A surface that mixes exposed hydrophobic side chains with arginines and lysines poses a double problem: a binder must cover the nonpolar patches while leaving the charges beside them paired or solvated. The site here is such a surface, on an AlpA family phage regulatory protein from Chromobacterium violaceum.

Target sequence: MPPHVITLPETGYIRQPLLVGEAKSGKPGILPFSVSTLWRRVRAGTFPAPIKLSDRVTAWKAEDIREWLDSQNRAA

The starting design is a helical minibinder of 89 residues: SKLKEIYERYYKVKSALESKDSSVEEFEEYLREIERLEDESEDLHARYNKFGASAREMKMLADLFERLWILRMSIIEKRRRKKRELGLQ

The two are predicted to dock like this:
């Protein structure tokens, strides 16, 4: 099972490393896709868009990620 | 390096966006360049995965995807405002 099912917080903001991990550090992400896939899906509108926290920092609302995950489970 | 080249081109667009009152046509040029940088970053990511890269290089590339998204959104918003200023009719 992907770890996002048991570790995704109910509320708050989630940064990119939690979602897709840090490849060389060995930290897995909670999503089953790479950083390049994450951003490609954001651009295509097939994954929730983040909000901007600063000029260099984006984050996703936990609720949006959970809603997306729920929609994927229903499609299965 | 390709990573350094992409960062340099990113900063060129960012600087232009911040330092001048751009035309709608210039915003379109910025967006085309951002799209090229996104494509090149995806290709670079694939090469890094296939041939390896340092942890620093992987972190910089991950940060770059985020930077490009932020810049793209800023350009879109500024273009929207410019169009509204010029062609509210």
């Amino acid at each position: 099972m992907p770890p996002h099912v048991i570790t995704l917080p109910e509320t708050g903001y989630i940064r990119q490393p939690l979602l897709v991990g840090e490849a060389k550090s060995g930290k897995p992400g909670i999503l089953p896709f790479s950083v390049s896939t994450l951003w490609r899906r954001v651009r295509a509108g097939t994954f929730p868009a983040p909000i901007k926290l600063s000029d260099r920092v984006t984050a996703w609302k936990a609720e949006d990620i959970r809603e997306w995950l729920d929609s994927q489970n229903r499609a299965a | 390096s390709k990573l350094k080249e992409i960062y340099e081109r990113y900063y060129k667009v960012k600087s232009a966006l911040e330092s001048k009152d751009s035309s709608v046509e210039e915003f379109e040029e910025y967006l085309r360049e951002i799209e090229r940088l996104e494509d090149e970053s995806e290709d670079l990511h694939a090469r890094y995965n296939k041939f390896g890269a340092s942890a620093r290089e992987m972190k910089m590339l991950a940060d770059l995807f985020e930077r490009l998204w932020i810049l793209r959104m800023s350009i879109i918003e500024k273009r929207r405002r410019k169009k509204r200023e010029l062609g509210l009719q």

All structures and binding changes below are a computational model's predictions, not observations. Each step makes replacements in the working design, the best binder so far, which changes only when a variant improves on it.

## Step 1: Positions 65 and 66

F65Y+E66G sharply lowers predicted affinity. In the starting design, Phe65 rests on the target's Val35, Ser36 and Trp39, while Glu66 pairs with target Arg15, lies against Trp39 and hydrogen-bonds to Thr58. Tyrosine adds a hydroxyl, and glycine removes the acid and tends to weaken helices. The variant has no reliable placement, and either replacement could be responsible.

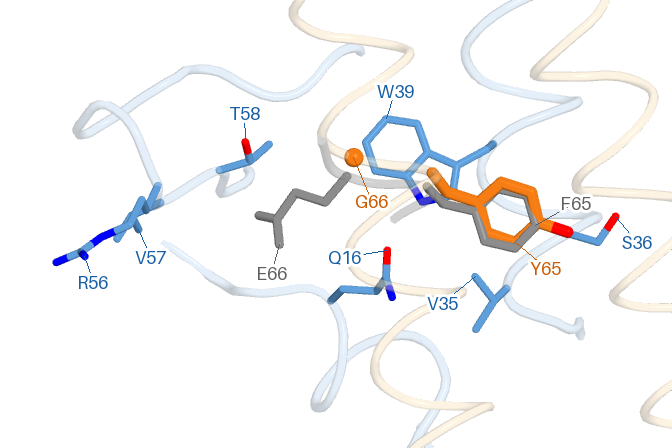
F65Y+E66G near target Val35, Trp39 and Thr58, with old side chains gray, new ones orange and target residues blue. Only one of the repeated predictions is pictured each time, with dashes for its possible hydrogen bonds; the text follows the consensus of the predictions, so the two can differ.

## Step 2: A ring at 66

For E66F, the affinity forecast is a steep decline, with no dependable bound structure. Phenylalanine can neither pair with the target's Arg15 nor hydrogen-bond to its Thr58, suggesting that nonpolar bulk is a poor substitute for the carboxylate.

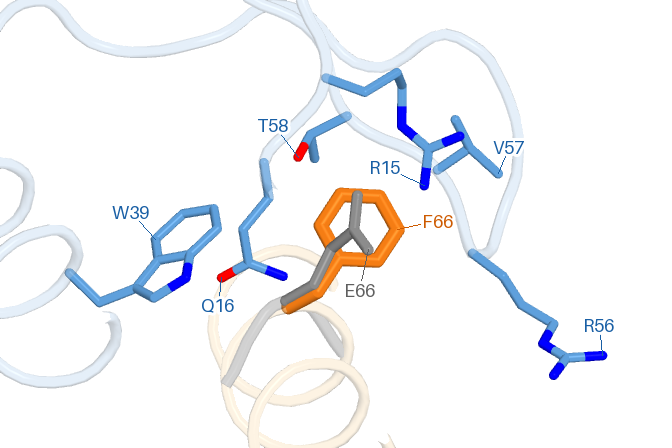
E66F, laid onto the earlier design's pose, near target Arg15, Trp39 and Thr58.

## Step 3: Positions 38 and 66

Variant E38L+E66Y is modelled as a badly compromised binder. Leucine cannot form Glu38's salt bridge to target Arg43, and tyrosine removes the charge facing target Arg15. The complex becomes uncertain, and the two effects cannot be separated.

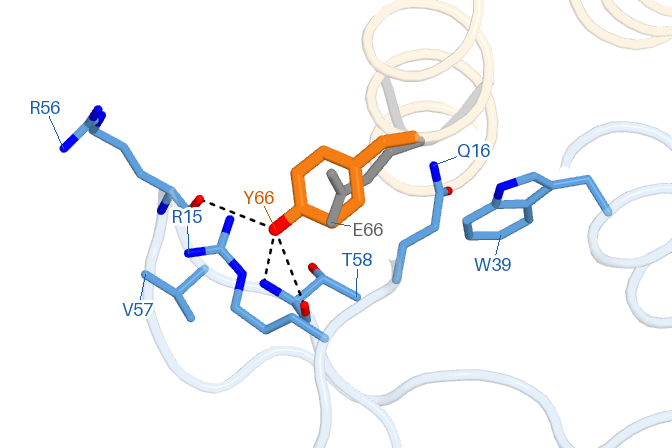
E66Y near target Arg15, Trp39 and Thr58.

## Step 4: Positions 42 and 54

The computed outcome for E42Q+S54R is a large loss, with no trustworthy binding mode. Binder Glu42 bridges the target's Arg40 and Arg43; glutamine has a similar shape but no charge. Loop residue Ser54 has no stable target contact, though arginine there brings positive charge toward an already basic protein. Both changes may hurt.

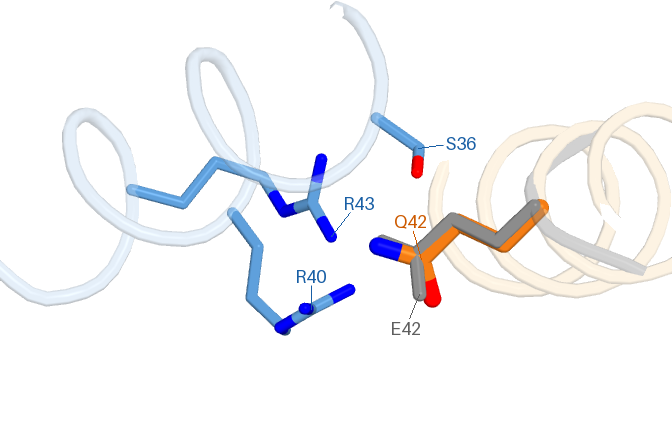
E42Q, laid onto the earlier design's pose, near target Arg40 and Arg43.

## Step 5: A small side chain at 69

Relative to the working design, W69T greatly reduces expected affinity and leaves the placement unresolved. Binder Trp69 spreads across the target's Trp39, Val42, Arg43 and Pro50. Threonine is probably too short to cover this largely nonpolar patch.

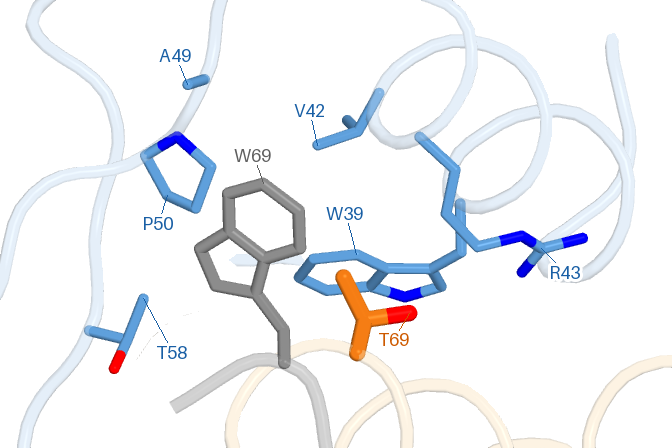
W69T near target Trp39, Val42, Arg43 and Pro50.

## Step 6: An amide at 70

I70Q brings a decline in predicted affinity. Binder Ile70 nestles against the target's Lys52 and the stretch from Asp55 to Thr58. Glutamine gives up that packing for a hydrogen bond to Thr58, which apparently does not repay it.

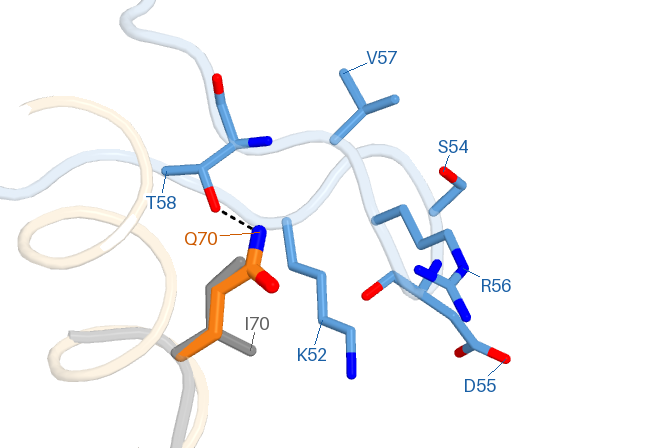
I70Q near target Lys52, Asp55, Arg56, Val57 and Thr58.

## Step 7: Positions 53 and 65

Variant A53Y+F65W is expected to be a far poorer binder and finds no convincing position. Tryptophan may be too large for Phe65's place against target Val35, Ser36 and Trp39. Binder Ala53 has no lasting target contact, but tyrosine could also disturb its loop.

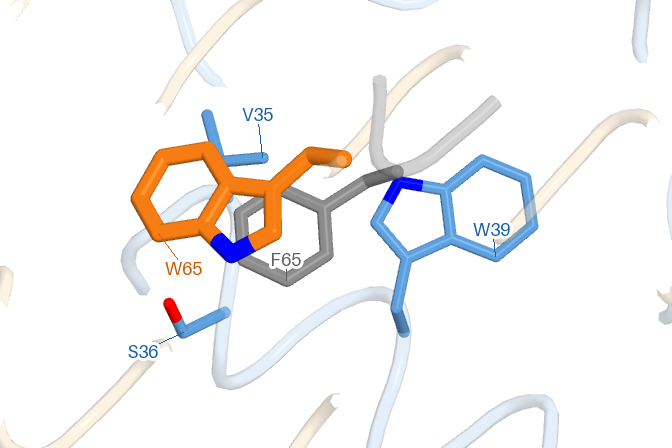
F65W near target Val35, Ser36 and Trp39.

## Step 8: Positions 65 and 66 again

The modelled result of F65I+E66S is a heavy loss, with the complex poorly defined. Isoleucine lacks the flat ring that meets the target's Trp39, and serine has neither the reach nor the charge to pair with its Arg15. Their separate costs are unknown.

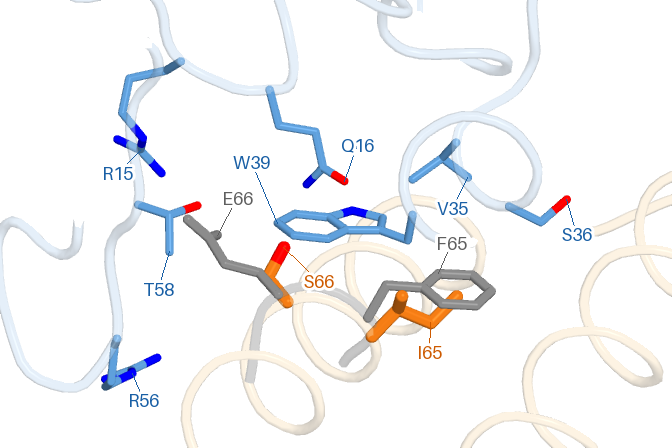
F65I+E66S, laid onto the earlier design's pose, near target Arg15, Val35, Trp39 and Thr58.

## Step 9: Positions 52 and 66

G52E+E66Y takes predicted affinity far below the working design's, and no clear arrangement emerges. Binder Gly52 sits in a loop without a persistent target contact, where glutamate may restrict the backbone. Tyrosine at 66 is a likely contributor, given phenylalanine's effect alone.

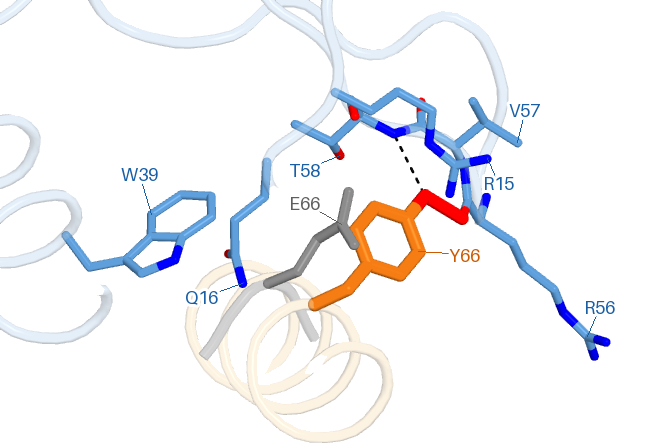
E66Y near target Arg15, Trp39 and Thr58.

## Step 10: Positions 53 and 72

The affinity prediction for A53V+R72M is a severe drop, without a credible docked structure. Binder Ala53 makes no regular contact, and Arg72 only grazes target Arg43, so the contacts do not explain this result.

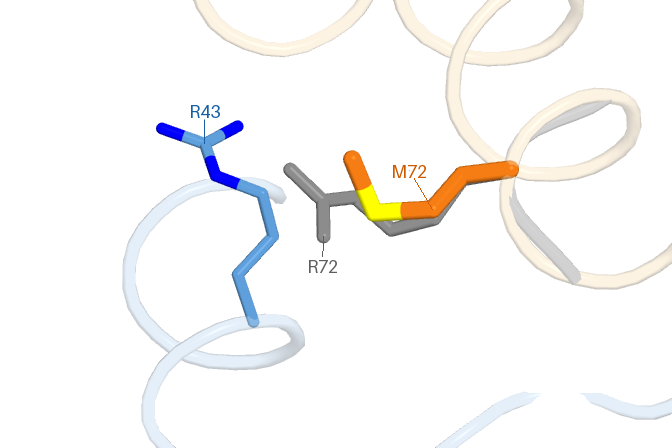
R72M, laid onto the earlier design's pose, near target Arg43.

## Step 11: Positions 66 and 70

Variant E66T+I70L behaves in the model as a much weaker binder with no settled orientation. Threonine is short and neutral where Glu66 meets target Arg15, and leucine shifts the branching that Ile70 presents to target Val57 and its neighbours. Loss of the acid may suffice, so leucine cannot be judged separately.

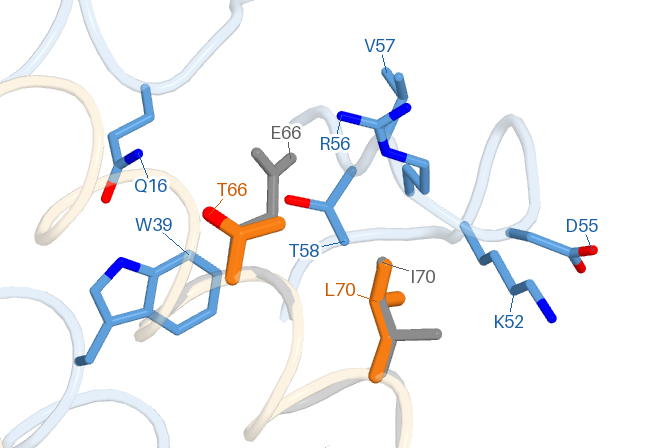
E66T+I70L, laid onto the earlier design's pose, near target Trp39, Lys52, Val57 and Thr58.

## Step 12: A ring at 70

The predicted outcome for I70F is a gain. Phenylalanine keeps contact with target Lys52 and Thr58 and reaches Pro50, leaving Asp55, Arg56 and Val57. Meanwhile binder Glu66 loses its links to Arg15 and the Thr58 backbone, and binder Ala62 its backbone hydrogen bond to target Gln16. A ring against proline may compensate, though the contacts only partly explain the gain. Phe70 enters the working design.

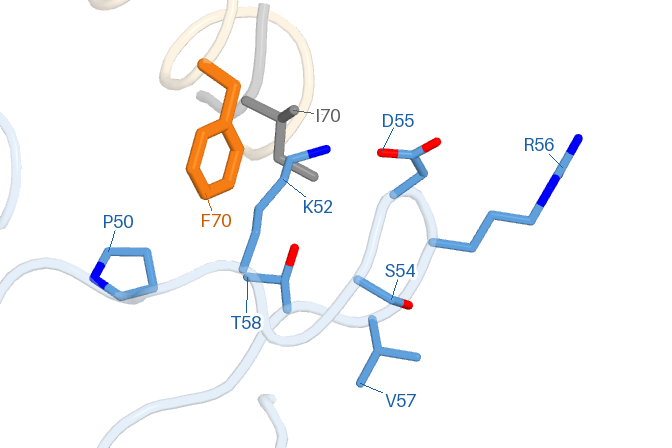
I70F near target Pro50, Lys52 and Thr58.

## Step 13: Positions 62 and 69

Against this new baseline, A62S+W69Y raises computed affinity. Binder Ala62 only brushes the target, whereas serine hydrogen-bonds to its Gln16. Tyr69 covers the same four target residues as tryptophan, consistent with this patch needing an aromatic face. Binder Arg72 now lies near the like charge of target Arg43. Both replacements are kept, although neither can be credited alone.

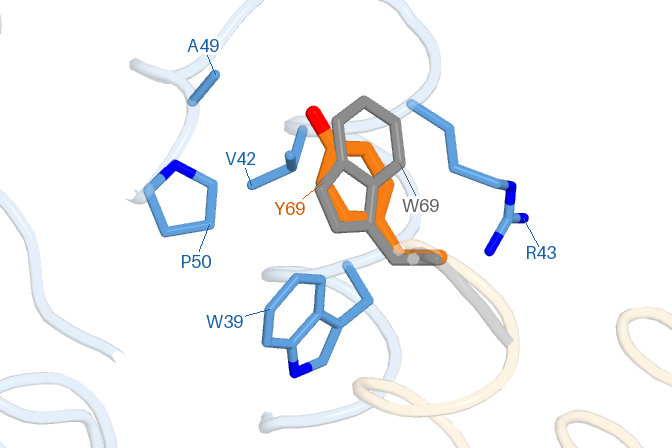
W69Y near target Trp39, Val42, Arg43 and Pro50.

## Step 14: Positions 66 and 72

Expected affinity declines with E66A+R72Q. Glutamine removes the like-charge approach to target Arg43, which should help. Alanine, however, keeps only the contact with target Trp39, giving up Glu66's packing and hydrogen bond with Thr58. Since the Arg15 salt bridge is already absent, this hints that glutamate offers more than charge.

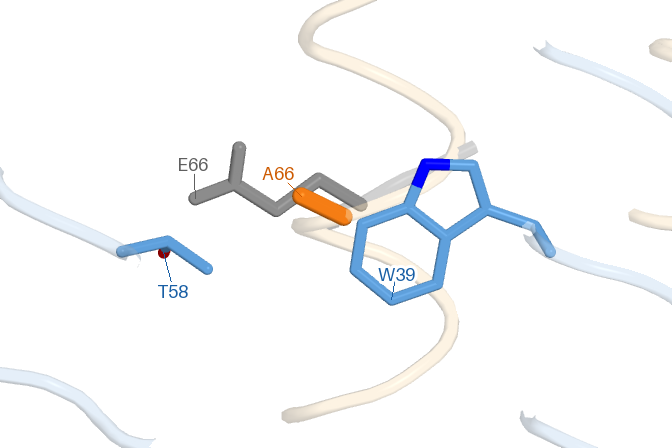
E66A near target Trp39 and Thr58.

## Step 15: Positions 59 and 70

Variant K59D+F70I is predicted to be an improved binder. Binder Lys59 has no consistent contact, but aspartate lies against target Glu22 and Ala23 and hydrogen-bonds to the backbone of Ala23 and Lys24. Backbone NH groups suit a short carboxylate, perhaps outweighing repulsion from Glu22.

Ile70 recovers its original packing, and Glu66 its salt bridge to target Arg15. Binder Ala55 gains contact with Ala23, and Ser62 now bonds to target Gln16 through a backbone hydrogen bond instead. Both replacements are carried forward. Because phenylalanine beat isoleucine earlier, Asp59 is the likelier source of the gain, but it is never tested alone.

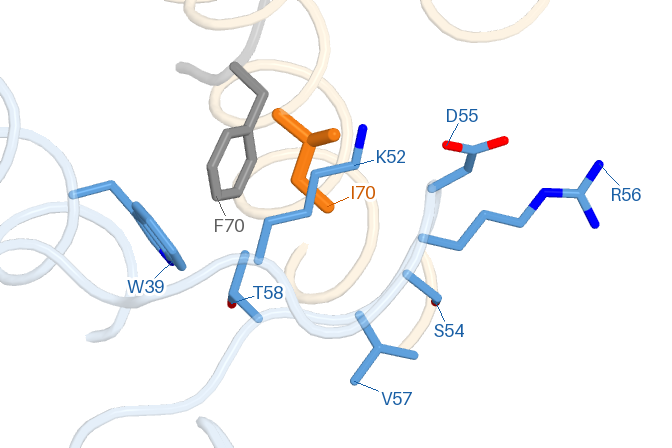
F70I near target Lys52, Asp55, Arg56, Val57 and Thr58.

## Step 16: Positions 47 and 74

The computed outcome for R47S+S74D is a wash. Binder position 47 has no steady partner with either side chain. Asp74, unlike serine, forms a salt bridge with target Lys52, but it also approaches target Asp55, so attraction and repulsion may cancel. The working design stays unchanged.

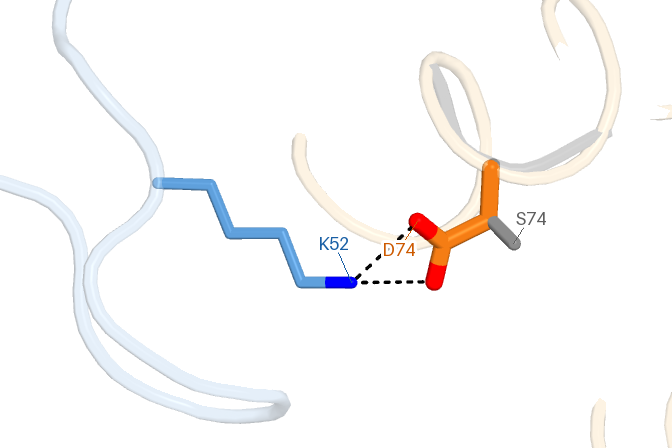
S74D near target Lys52.

## Step 17: Positions 16 and 38

A16K+E38N keeps predicted affinity near baseline. Binder position 16 stays out of contact. Asn38 still lies against target Arg43, with a hydrogen bond replacing the salt bridge, while binder Arg72 no longer touches that arginine. Weaker attraction may be balanced by less repulsion. Neither replacement is retained.

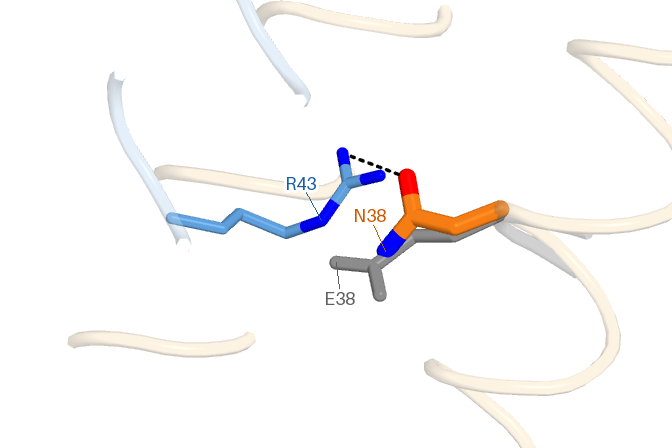
E38N near target Arg43.

## The resulting design

The best design comes from step 15 and carries K59D+A62S+W69Y, with position 70 back at isoleucine. Its modelled interface is confident, and it is predicted to bind far better than the starting design.

Final sequence: SKLKEIYERYYKVKSALESKDSSVEEFEEYLREIERLEDESEDLHARYNKFGASAREMDMLSDLFERLYILRMSIIEKRRRKKRELGLQ

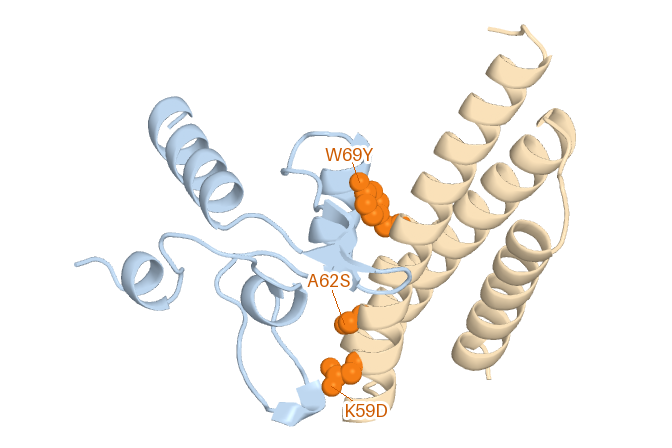
The whole final complex, with the target pale blue, the binder pale orange and side chains differing from the start as orange spheres.

## What this target wants

The predictions favor an interface carried by the binder's third helix. Position 69 suits tyrosine or tryptophan over the target's Trp39, Val42 and Pro50. Position 70 suits a hydrophobic side chain, isoleucine or phenylalanine, beside target Lys52 and Thr58. Phe65 is worth keeping against target Val35 and Trp39, although its alternatives appear only in pairs.

Among polar positions, the strongest case is for Glu66, facing target Arg15 and Thr58: every variant that replaces it fares worse. Asp59 at the target's Ala23 and Lys24 backbone and Ser62 near its Gln16 each belong to a favored pair. On the second helix, the predictions support keeping Glu42 opposite target Arg40 and Arg43, while position 38 appears to tolerate a neutral amide.

They disfavor a ring or a small residue at 66, threonine at 69 and glutamine at 70. Binder loop positions 52 to 54 also deserve caution, since every variant altering them does badly, though always alongside another replacement.